The binder covers a patch of loops and helices, with a little strand, on an enoyl-CoA hydratase/isomerase family protein from Alphaproteobacteria. This surface mixes charged side chains, exposed backbone and a hydrophobic spot near the C-terminus. All structures and outcomes here come from computer prediction, not experiment.

Target: MADTLRSHGRVGLLIEGAVATVTFDRPEARNAITFEMYRQLGDICDTLEATPGLRAIVFRGKGGAFVAGTDISEFTAFEGGQDGLAYEDKIAATIARVEALPAPTLAVIEGAAMGGGLVITTACDLRIVTPEARFGVPIARTVGNCLSQANVARLVRAFGVGPTKTMLLLSQALDGETAYRLGFASACVSPEALEEEVSRTLDRLCKAAPLTIAACCEMVAKLEPETPDDAQTVARIYASKDFREGVDAFLSKRKPEWSGT

Starting binder, a nanobody: QVQLQESGGGLVQAGGSLRLSCAAAGRTSSKQLVGWFRQAPGKEREFVGTMALITGTAYYADSVKGRFIISRDNAKNTVYLQMNSLKPEDTAVYYCAAWGPSEDPEYDEDYWGQGTQVTVSS

This is the structural model for those sequences.
């Protein structure tokens, strides 16, 4: 039987002893994440929250990318600002689930971690990257959408204000070496050394005092300020002519023409 | 490695119909957008229509809306362009293309077919 067009991708879960591995599995699209994959990630969070004895949770992508953003074709059904609000609320809720997982989280990042993919990495406690990994949020150049306030805050916490504005305003990606030097990643290692570094990090986490690790993560998280309301801004951007132009240009495989309206 | 192959082109009288096929070999079956473009002699390649495979939604250029219909057969890994009420202005080489949904423009990889000639005589 010929393989049918597989459009939705999957998010896989494997639990081996005290370590769970969450895998973004849509390598042919560089793991660009669909609404179905976000839903599956939520179900995986349910499973992990109900799993006793976990000492570490790993996030990674198949096929040499982490997650190359949200699948832009998902935006074709949006009709106005309320669709944008619902989308950003759903994403923020899923990311909050990742942050609240009951064991320390490690993102293992090869290749592209873009848009929503980058946000997922910032929601993890630890990150190991390769030098050629790419981190960016090119929304101003591509679709003309925006992030939620909570997700902008995550980027600022991970990279600082300056690099966050570079990614958001100039649509420039950071590479793995730069992300490491900024303090985003705990290690930057060649692809050949990656699995050894992951194993070493997991061993350290599994041998550590788990209540102390949980307390440390909790105390770091408590430094977060309250998030300002973003509903007016999100609704305005997703109702804009520029957002519609960004989606239309993507569908027509052309460069967008921004009007500022 | 990855190939798109158009078929179904030919000569047809104005007012007639043709159905083009775009068959994918290799890994193009995973691409989330499949579209049709055409190029008349001496003109730039122009957009005809696209299907977003996740939603099954088709999107058409104004010049063909209502006359052309994009459909798919998942079992055969094939996308079709049904062209009805053909006009001499529809004469062109027709190409199919597939591209992915990546937000990373530096890694955006797309695939194109070789093209099939459609000629609409008056």
């Amino acid at each position: 039987m010929a393989d049918t067009l597989r459009s939705h991708g999957r998010v896989g879960l494997l639990i081996e002893g005290a370590v769970a591995t969450v895998t973004f599995d849509r390598p042919e699209a560089r793991n660009a994440i669909t609404f179905e994959m976000y839903r599956q990630l939520g179900d995986i969070c349910d499973t992990l929250e109900a799993t006793p004895g976990l000492r570490a949770i790993v996030f990674r992508g198949k096929g040499g990318a982490f997650v190359a953003g949200t699948d832009i074709s998902e935006f074709t059904a949006f009709e106005g600002g309320q669709d944008g609000l619902a989308y950003e609320d759903k994403i923020a809720a899923t990311i909050a689930r990742v942050e609240a997982l009951p064991a320390p989280t490690l993102a293992v990042i090869e290749g592209a971690a873009m848009g929503g993919g980058l946000v997922i990495t910032t929601a993890c406690d630890l990150r190991i990257v390769t030098p050629e990994a790419r981190f960016g949020v090119p929304i101003a150049r591509t679709v003309g959408n925006c992030l939620s306030q909570a997700n902008v805050a995550r980027l600022v916490r991970a990279f600082g204000v300056g690099p966050t504005k570079t990614m958001l305003l100039l649509s420039q990606a950071l590479d793995g070496e730069t992300a490491y030097r900024l303090g985003f990643a705990s290690a930057c290692v060649s692809p050949e050394a990656l699995e050894e570094e992951v194993s070493r990090t997991l061993d350290r986490l599994c041998k550590a005092a788990p209540l102390t690790i949980a307390a440390c993560c909790e105390m770091v998280a408590k430094l977060e300020p309250e998030t300002p309301d973003d509903a007016q801004t999100v609704a305005r951007i997703y109702a804009s002519k520029d957002f519609r132009e960004g989606v239309d240009a993507f569908l027509s495989k052309r460069k967008p023409e921004w009007s500022g309206t | 490695q990855v190939q798109l192959q158009e078929s179904g082109g030919g000569l047809v009288q104005a007012g007639g119909s043709l159905r083009l096929s775009c068959a994918a070999a290799g890994r193009t079956s995973s691409k989330q957008l499949v579209g049709w473009f055409r190029q008349a002699p001496g003109k730039e390649r122009e957009f005809v229509g696209t299907m977003a495979l996740i939603t099954g939604t088709a999107y058409y250029a104004d010049s063909v809306k209502g006359r052309f219909i994009i459909s798919r057969d998942n079992a055969k890994n094939t996308v079709y362009l049904q062209m009805n009420s053909l006009k001499p202005e529809d004469t062109a080489v027709y190409y199919c293309a597939a591209w992915g949904p990546s937000e990373d423009p530096e890694y955006d990889e797309d695939y194109w077919g070789q093209g099939t000639q459609v000629t609409v005589s008056s």

Residues are numbered sequentially along each chain, not by an antibody scheme. Each trial changes the parent, meaning the best design so far.

Trial 1. In the binder's CDR2, T50 rests against target L251 and hydrogen bonds to its backbone. What does T50->Y do?

Prediction: The swap is expected to reduce affinity sharply, and the model cannot place the binder reliably. Tyrosine is probably too long to fit where threonine reaches the backbone. The parent stays.

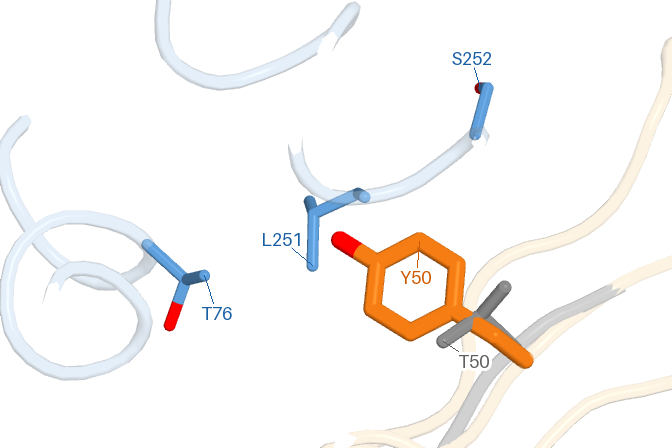
T50->Y superimposed on the parent near target T76, L251 and S252, with the old side chain gray, the new one orange and the target blue. Dashes in these pictures mark polar contacts in a single prediction; the description keeps to bonds found in a majority of the models.

Trial 2. Binder S29 grazes target R6, while L53 contacts target L5, Y59 target L251, and Y107 target R30 and R134. What follows from S29->T, L53->F, Y59->Q and Y107->D together?

Prediction: The variant is far less likely to bind, by the model, and has no dependable docking position. Losing the aromatic contact with target L251 may contribute, but no swap can be singled out. All are dropped.

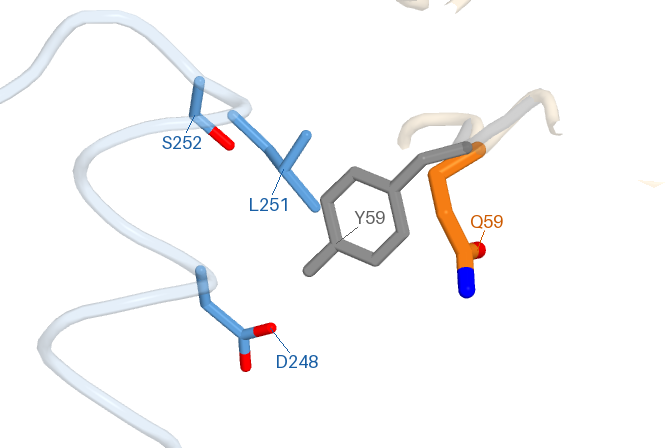
Y59->Q superimposed on the parent, beside target D248, L251 and S252.

Trial 3. In CDR3, binder P101 only brushes target I72 and F250. How does P101->T fare?

Prediction: Predicted binding is improved. T101 hydrogen bonds to target D71, lies against F250 and makes a backbone hydrogen bond with I72. Binder E103 also gains a bond to the backbone of target T70. Proline lacks both a hydroxyl and a backbone NH, so threonine plausibly lets the loop pair with this polar stretch. This variant becomes the parent.

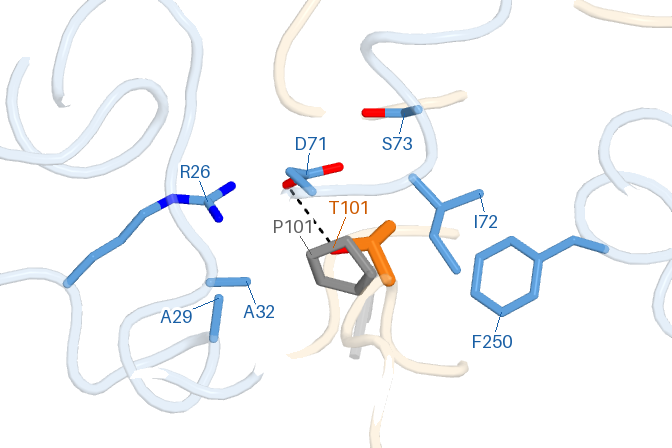
P101->T among target D71, I72, S73 and F250.

Trial 4. Binder L33 contacts target F250 and L251. W99 bonds to the backbone of target F250 and touches L251 and K253, and G100 skims F250. Binder E103 runs along target A68 through I72, bonding to the backbone. What about L33->M, W99->Q, G100->L and E103->R?

Prediction: Predicted binding is reduced, and the binder docks differently. M33 now meets target G64, Q99 meets target R30, and R103 pairs with the backbone of target A173, while L100 has no lasting partner. Removing several anchors at once probably undoes the original fit. The parent is kept.

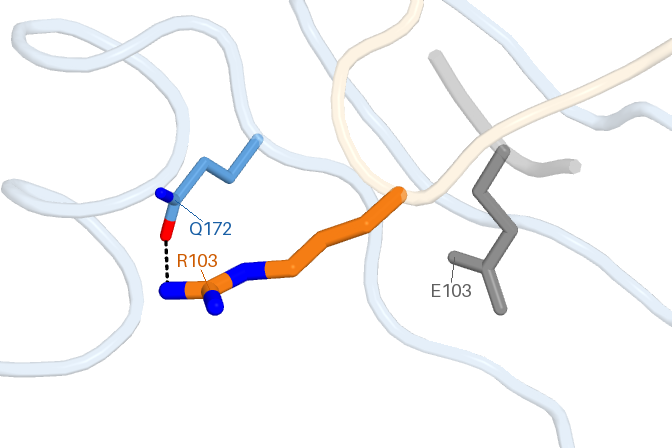
E103->R near target Q172, with the two binders superimposed.

Trial 5. Binder D108, in CDR3, forms a salt bridge with target R30. What is the effect of D108->S?

Prediction: The model finds essentially no change in affinity, although S108 makes no steady contact. The bridge seems dispensable, perhaps because binder D104 also pairs with target R30. The swap is not adopted.

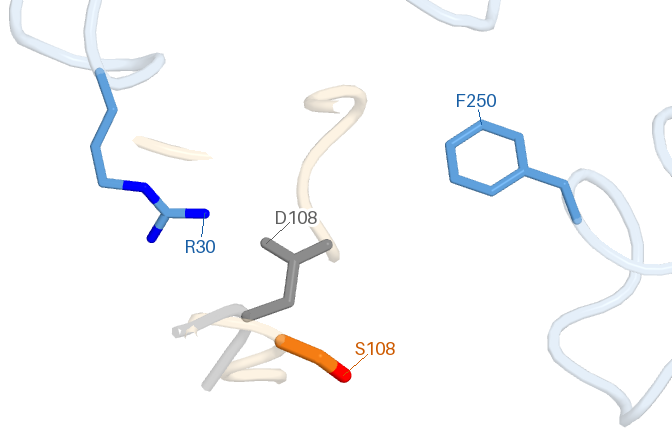
D108->S with target R30 and F250.

Trial 6. Binder A52 lightly touches target S73, Y59 contacts target L251, W99 holds the target's F250 to K253 segment, and E106 pairs with target R134. How do A52->Q, Y59->K, W99->Q and E106->Y combine?

Prediction: A large loss of affinity is expected, with the binder in another orientation. Q52 grazes target E132, K59 pairs with target E110, Q99 bonds to the backbone of target P27 and E28, and Y106 touches target K255. Both variants containing Q99 shift position, suggesting that tryptophan helps locate the binder, though neither isolates it. The parent remains.

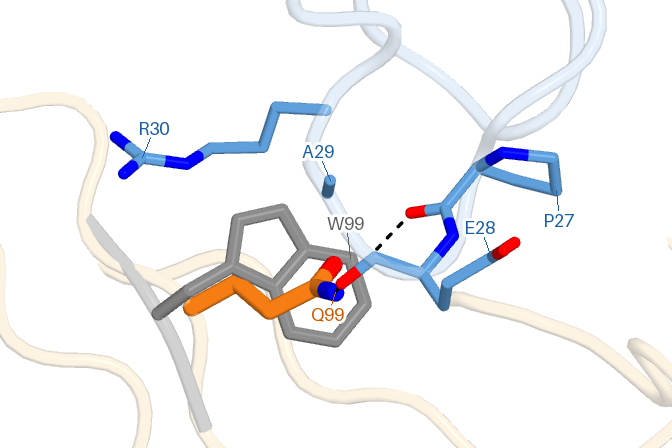
W99->Q beside target P27, E28, A29 and R30, with the two binders superimposed.

Trial 7. Binder E106, in CDR3, makes a salt bridge with target R134. What happens with E106->R alone?

Prediction: Predicted binding is greatly reduced, and no convincing complex emerges. The swap would put a positive charge near target R134 and R141, so repulsion is the likely cause. E106 stays.

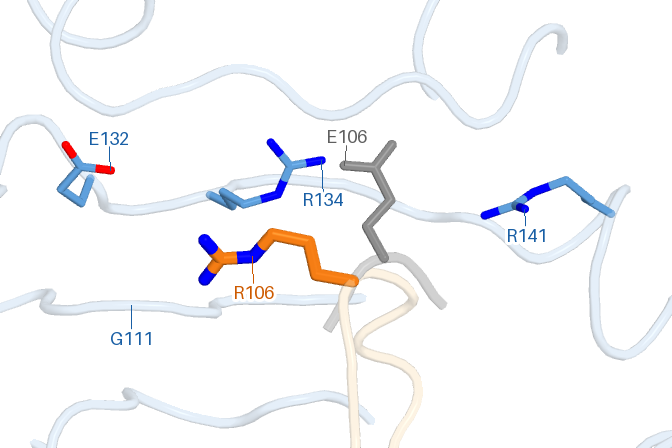
E106->R with target E132, R134 and R141.

Trial 8. Binder S30 touches target E28, and Y59 touches target L251. Binder D104 pairs with target R30 and R134 and contacts M114, while E106 also pairs with R134. What comes of S30->N, Y59->D, D104->Q and E106->Q?

Prediction: By the model, this variant is much less likely to bind, and its placement is uncertain. It neutralizes two acids facing arginines and puts a charge beside a leucine. Either could matter, and the swaps are all discarded.

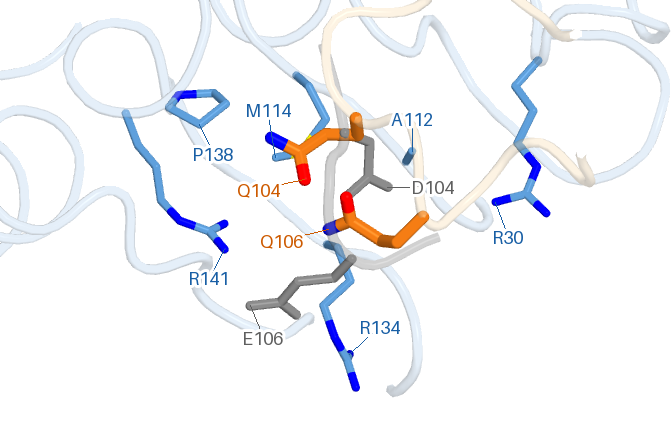
D104->Q and E106->Q near target R30, M114, R134 and R141.

Trial 9. Binder D104 sits against target M114, bridging to R30 and R134. What does D104->Q do by itself?

Prediction: Predicted binding is about unchanged. Q104 hydrogen bonds to target R30 and still touches M114, while binder E106 switches from target R134 to R141. A neutral polar group evidently can serve here, so this swap alone does not account for trial 8. The parent keeps D104.

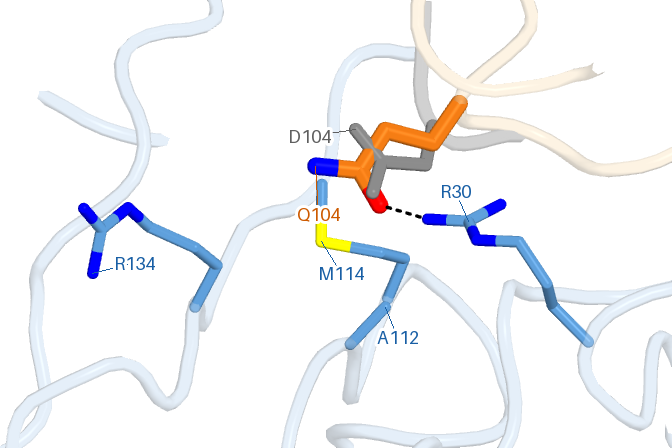
D104->Q among target R30, A112, M114 and R134.

Trial 10. Binder Y107, in CDR3, leans on target R30. How does Y107->N compare?

Prediction: The swap is expected to enhance affinity. N107 only grazes target R30 and R134, and binder E106 trades target R134 for R141. Binder I54 loses contact with target T34, and P105 with target P138. These contacts do not clearly explain the gain, though a smaller residue may let the loop settle. N107 is carried forward.

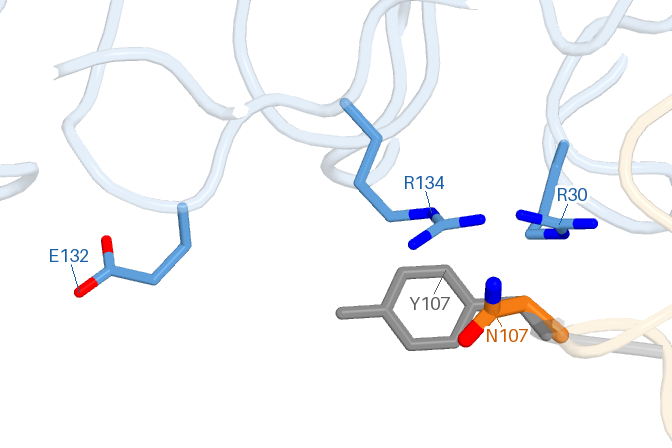
Y107->N beside target R30, E132 and R134.

Trial 11. Binder D108 still pairs with target R30. What does lengthening it with D108->E do?

Prediction: Expected affinity stays about level. E108 keeps the salt bridge, and binder N107 gains a hydrogen bond to target R30 through its backbone. Together with trial 5, this suggests a tolerant position. The parent is retained.

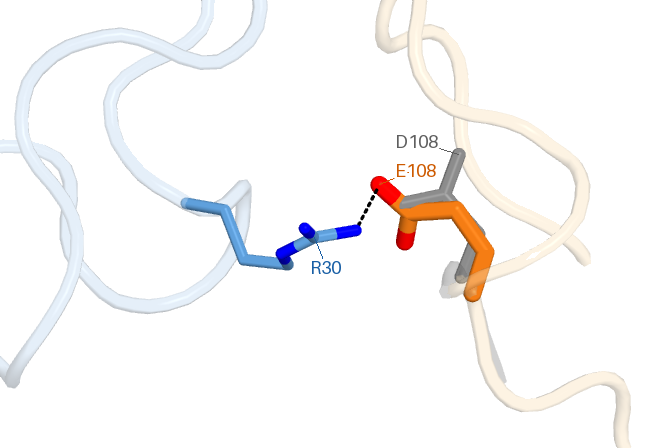
D108->E with target R30.

Trial 12. In CDR3, binder S102 hydrogen bonds to target R30 and touches A68, while P105 rests on target T142. What results from S102->T and P105->D?

Prediction: The variant is more likely to bind, by the model. T102 keeps the serine's contacts and adds target A32, plausibly through its extra methyl group. D105 stays on target T142 and forms a salt bridge with R141. Either swap could supply the gain, and both enter the parent.

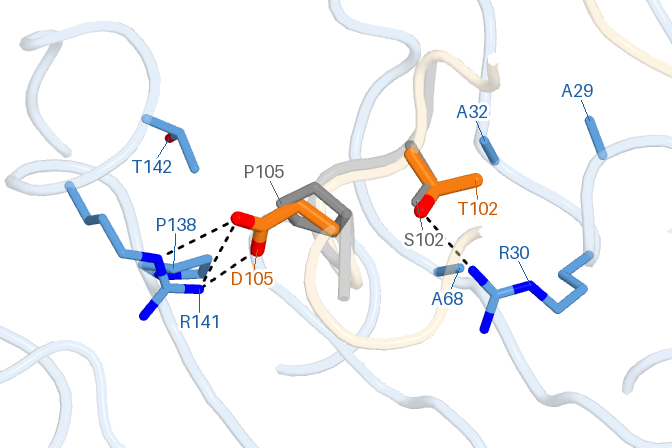
S102->T and P105->D near target R30, A32, A68, R141 and T142.

Trial 13. In CDR1, binder S29 brushes target D3 and L5, and K31 brushes L5. In CDR2, L53 contacts target L5 and R6, and I54 contacts target H8. What do S29->V, K31->N, L53->V and I54->R bring?

Prediction: Predicted binding is improved. Neither valine holds a contact, but N31 hydrogen bonds to target R26 and touches A29. R54 forms salt bridges with target D71 and E74, hydrogen bonds to H8 and S73, and lies along S7 and T34. This network may outweigh the nearby positive charge of target R26, although the credit cannot be divided among the swaps. All four are kept.

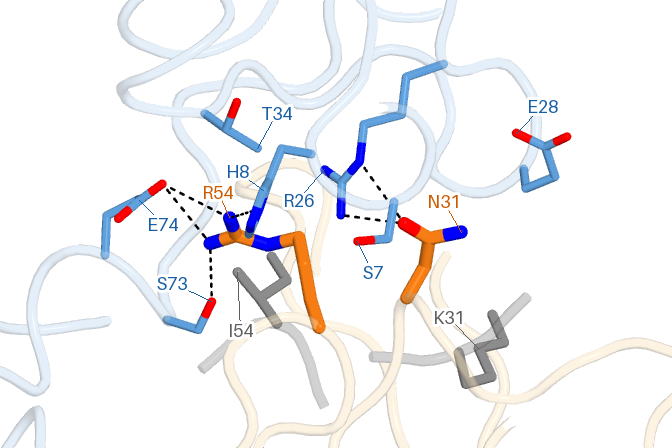
I54->R and K31->N with target S7, H8, R26, S73 and E74.

Trial 14. Binder G100 skims target F250, while T101 lies against F250 and bonds to target D71 and the I72 backbone. What follows from G100->S and T101->S?

Prediction: Affinity is expected to fall steeply. S100 still only skims target F250, and S101 keeps the hydrogen bonds but loses its F250 contact. Binder T102 leaves target A68, and the backbone bond of E103 moves from target A68 to T70. The loop may need threonine's methyl, glycine's flexibility or both. The parent stands.

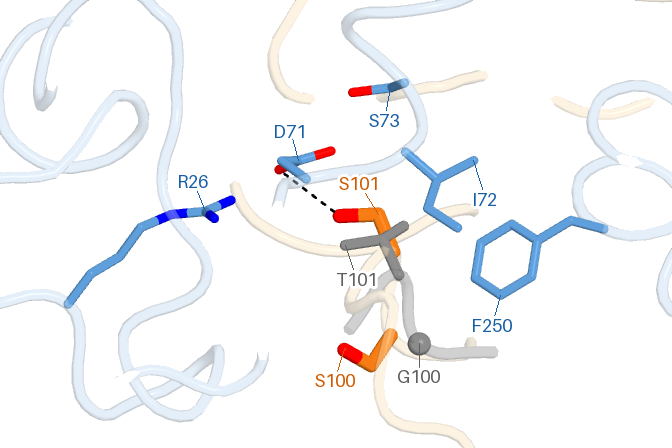
G100->S and T101->S near target D71, I72 and F250.

Trial 15. Binder L33 contacts target F250 and L251, and T50 bonds to the L251 backbone. Binder R54 pairs with target D71 and E74, while T102 meets target R30, A32 and A68. How do L33->F, T50->N, R54->W and T102->S fare?

Prediction: Predicted binding is heavily reduced. F33 and N50 preserve the old contacts, with F33 adding target S73. However, W54 merely rests on target S7 and S73, S102 loses target A32, and binder N31 loses its bond to target R26. The vanished arginine network is a plausible cause, but is not tested alone. None is adopted.

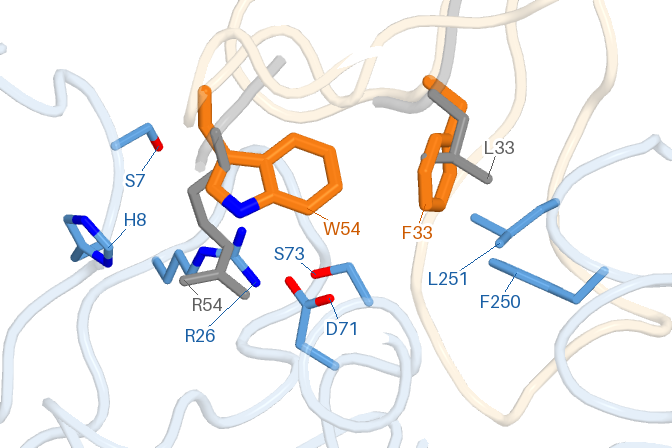
R54->W and L33->F with target S7, D71, S73, F250 and L251.

Trial 16. Binder Y59, in CDR2, contacts target T76 and L251 and hydrogen bonds to T76. What does Y59->F change?

Prediction: Modelled affinity is much the same. F59 touches both residues without the hydrogen bond, so the hydroxyl appears optional. The parent keeps Y59.

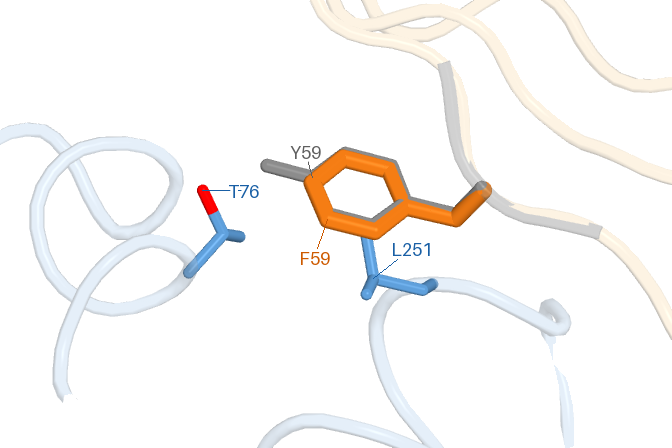
Y59->F beside target T76 and L251.

The best design is the one from trial 13, carrying S29->V, K31->N, L53->V, I54->R, P101->T, S102->T, P105->D and Y107->N. Its predicted binding is far better than the starting nanobody's, and its interface is modelled with confidence.

Final binder: QVQLQESGGGLVQAGGSLRLSCAAAGRTVSNQLVGWFRQAPGKEREFVGTMAVRTGTAYYADSVKGRFIISRDNAKNTVYLQMNSLKPEDTAVYYCAAWGTTEDDENDEDYWGQGTQVTVSS

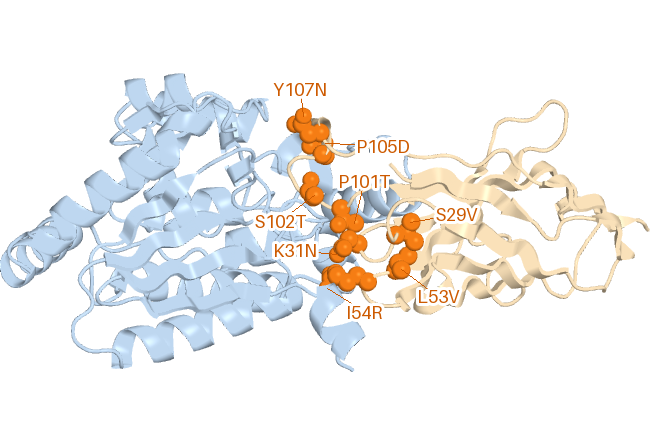
The final complex, with the target pale blue, the binder pale orange and side chains that differ from the start as orange spheres.

The predictions favor a binder that matches each part of this surface. Around target F250 and L251, they favor nonpolar contact from binder L33, W99 and an aromatic ring at 59, with a compact residue such as T50 reaching the backbone. Along target A68 to I72, they favor backbone pairing by CDR3, with G100 followed by threonines at 101 and 102. Target D71 and E74 suit a long positive side chain such as binder R54, with N31 bonding to target R26 nearby.

Facing target R30, R134 and R141, the model prefers an acidic, polar loop: acids at binder 105 and 106, aspartate or glutamine at 104, and asparagine over tyrosine at 107. Binder 108 tolerates variation, while D110 pairs with target K253. The clearest things to avoid are tyrosine's bulk at binder 50 and a positive charge at 106. Combinations that remove W99 or R54, or put serines at both 100 and 101, are also predicted to weaken binding.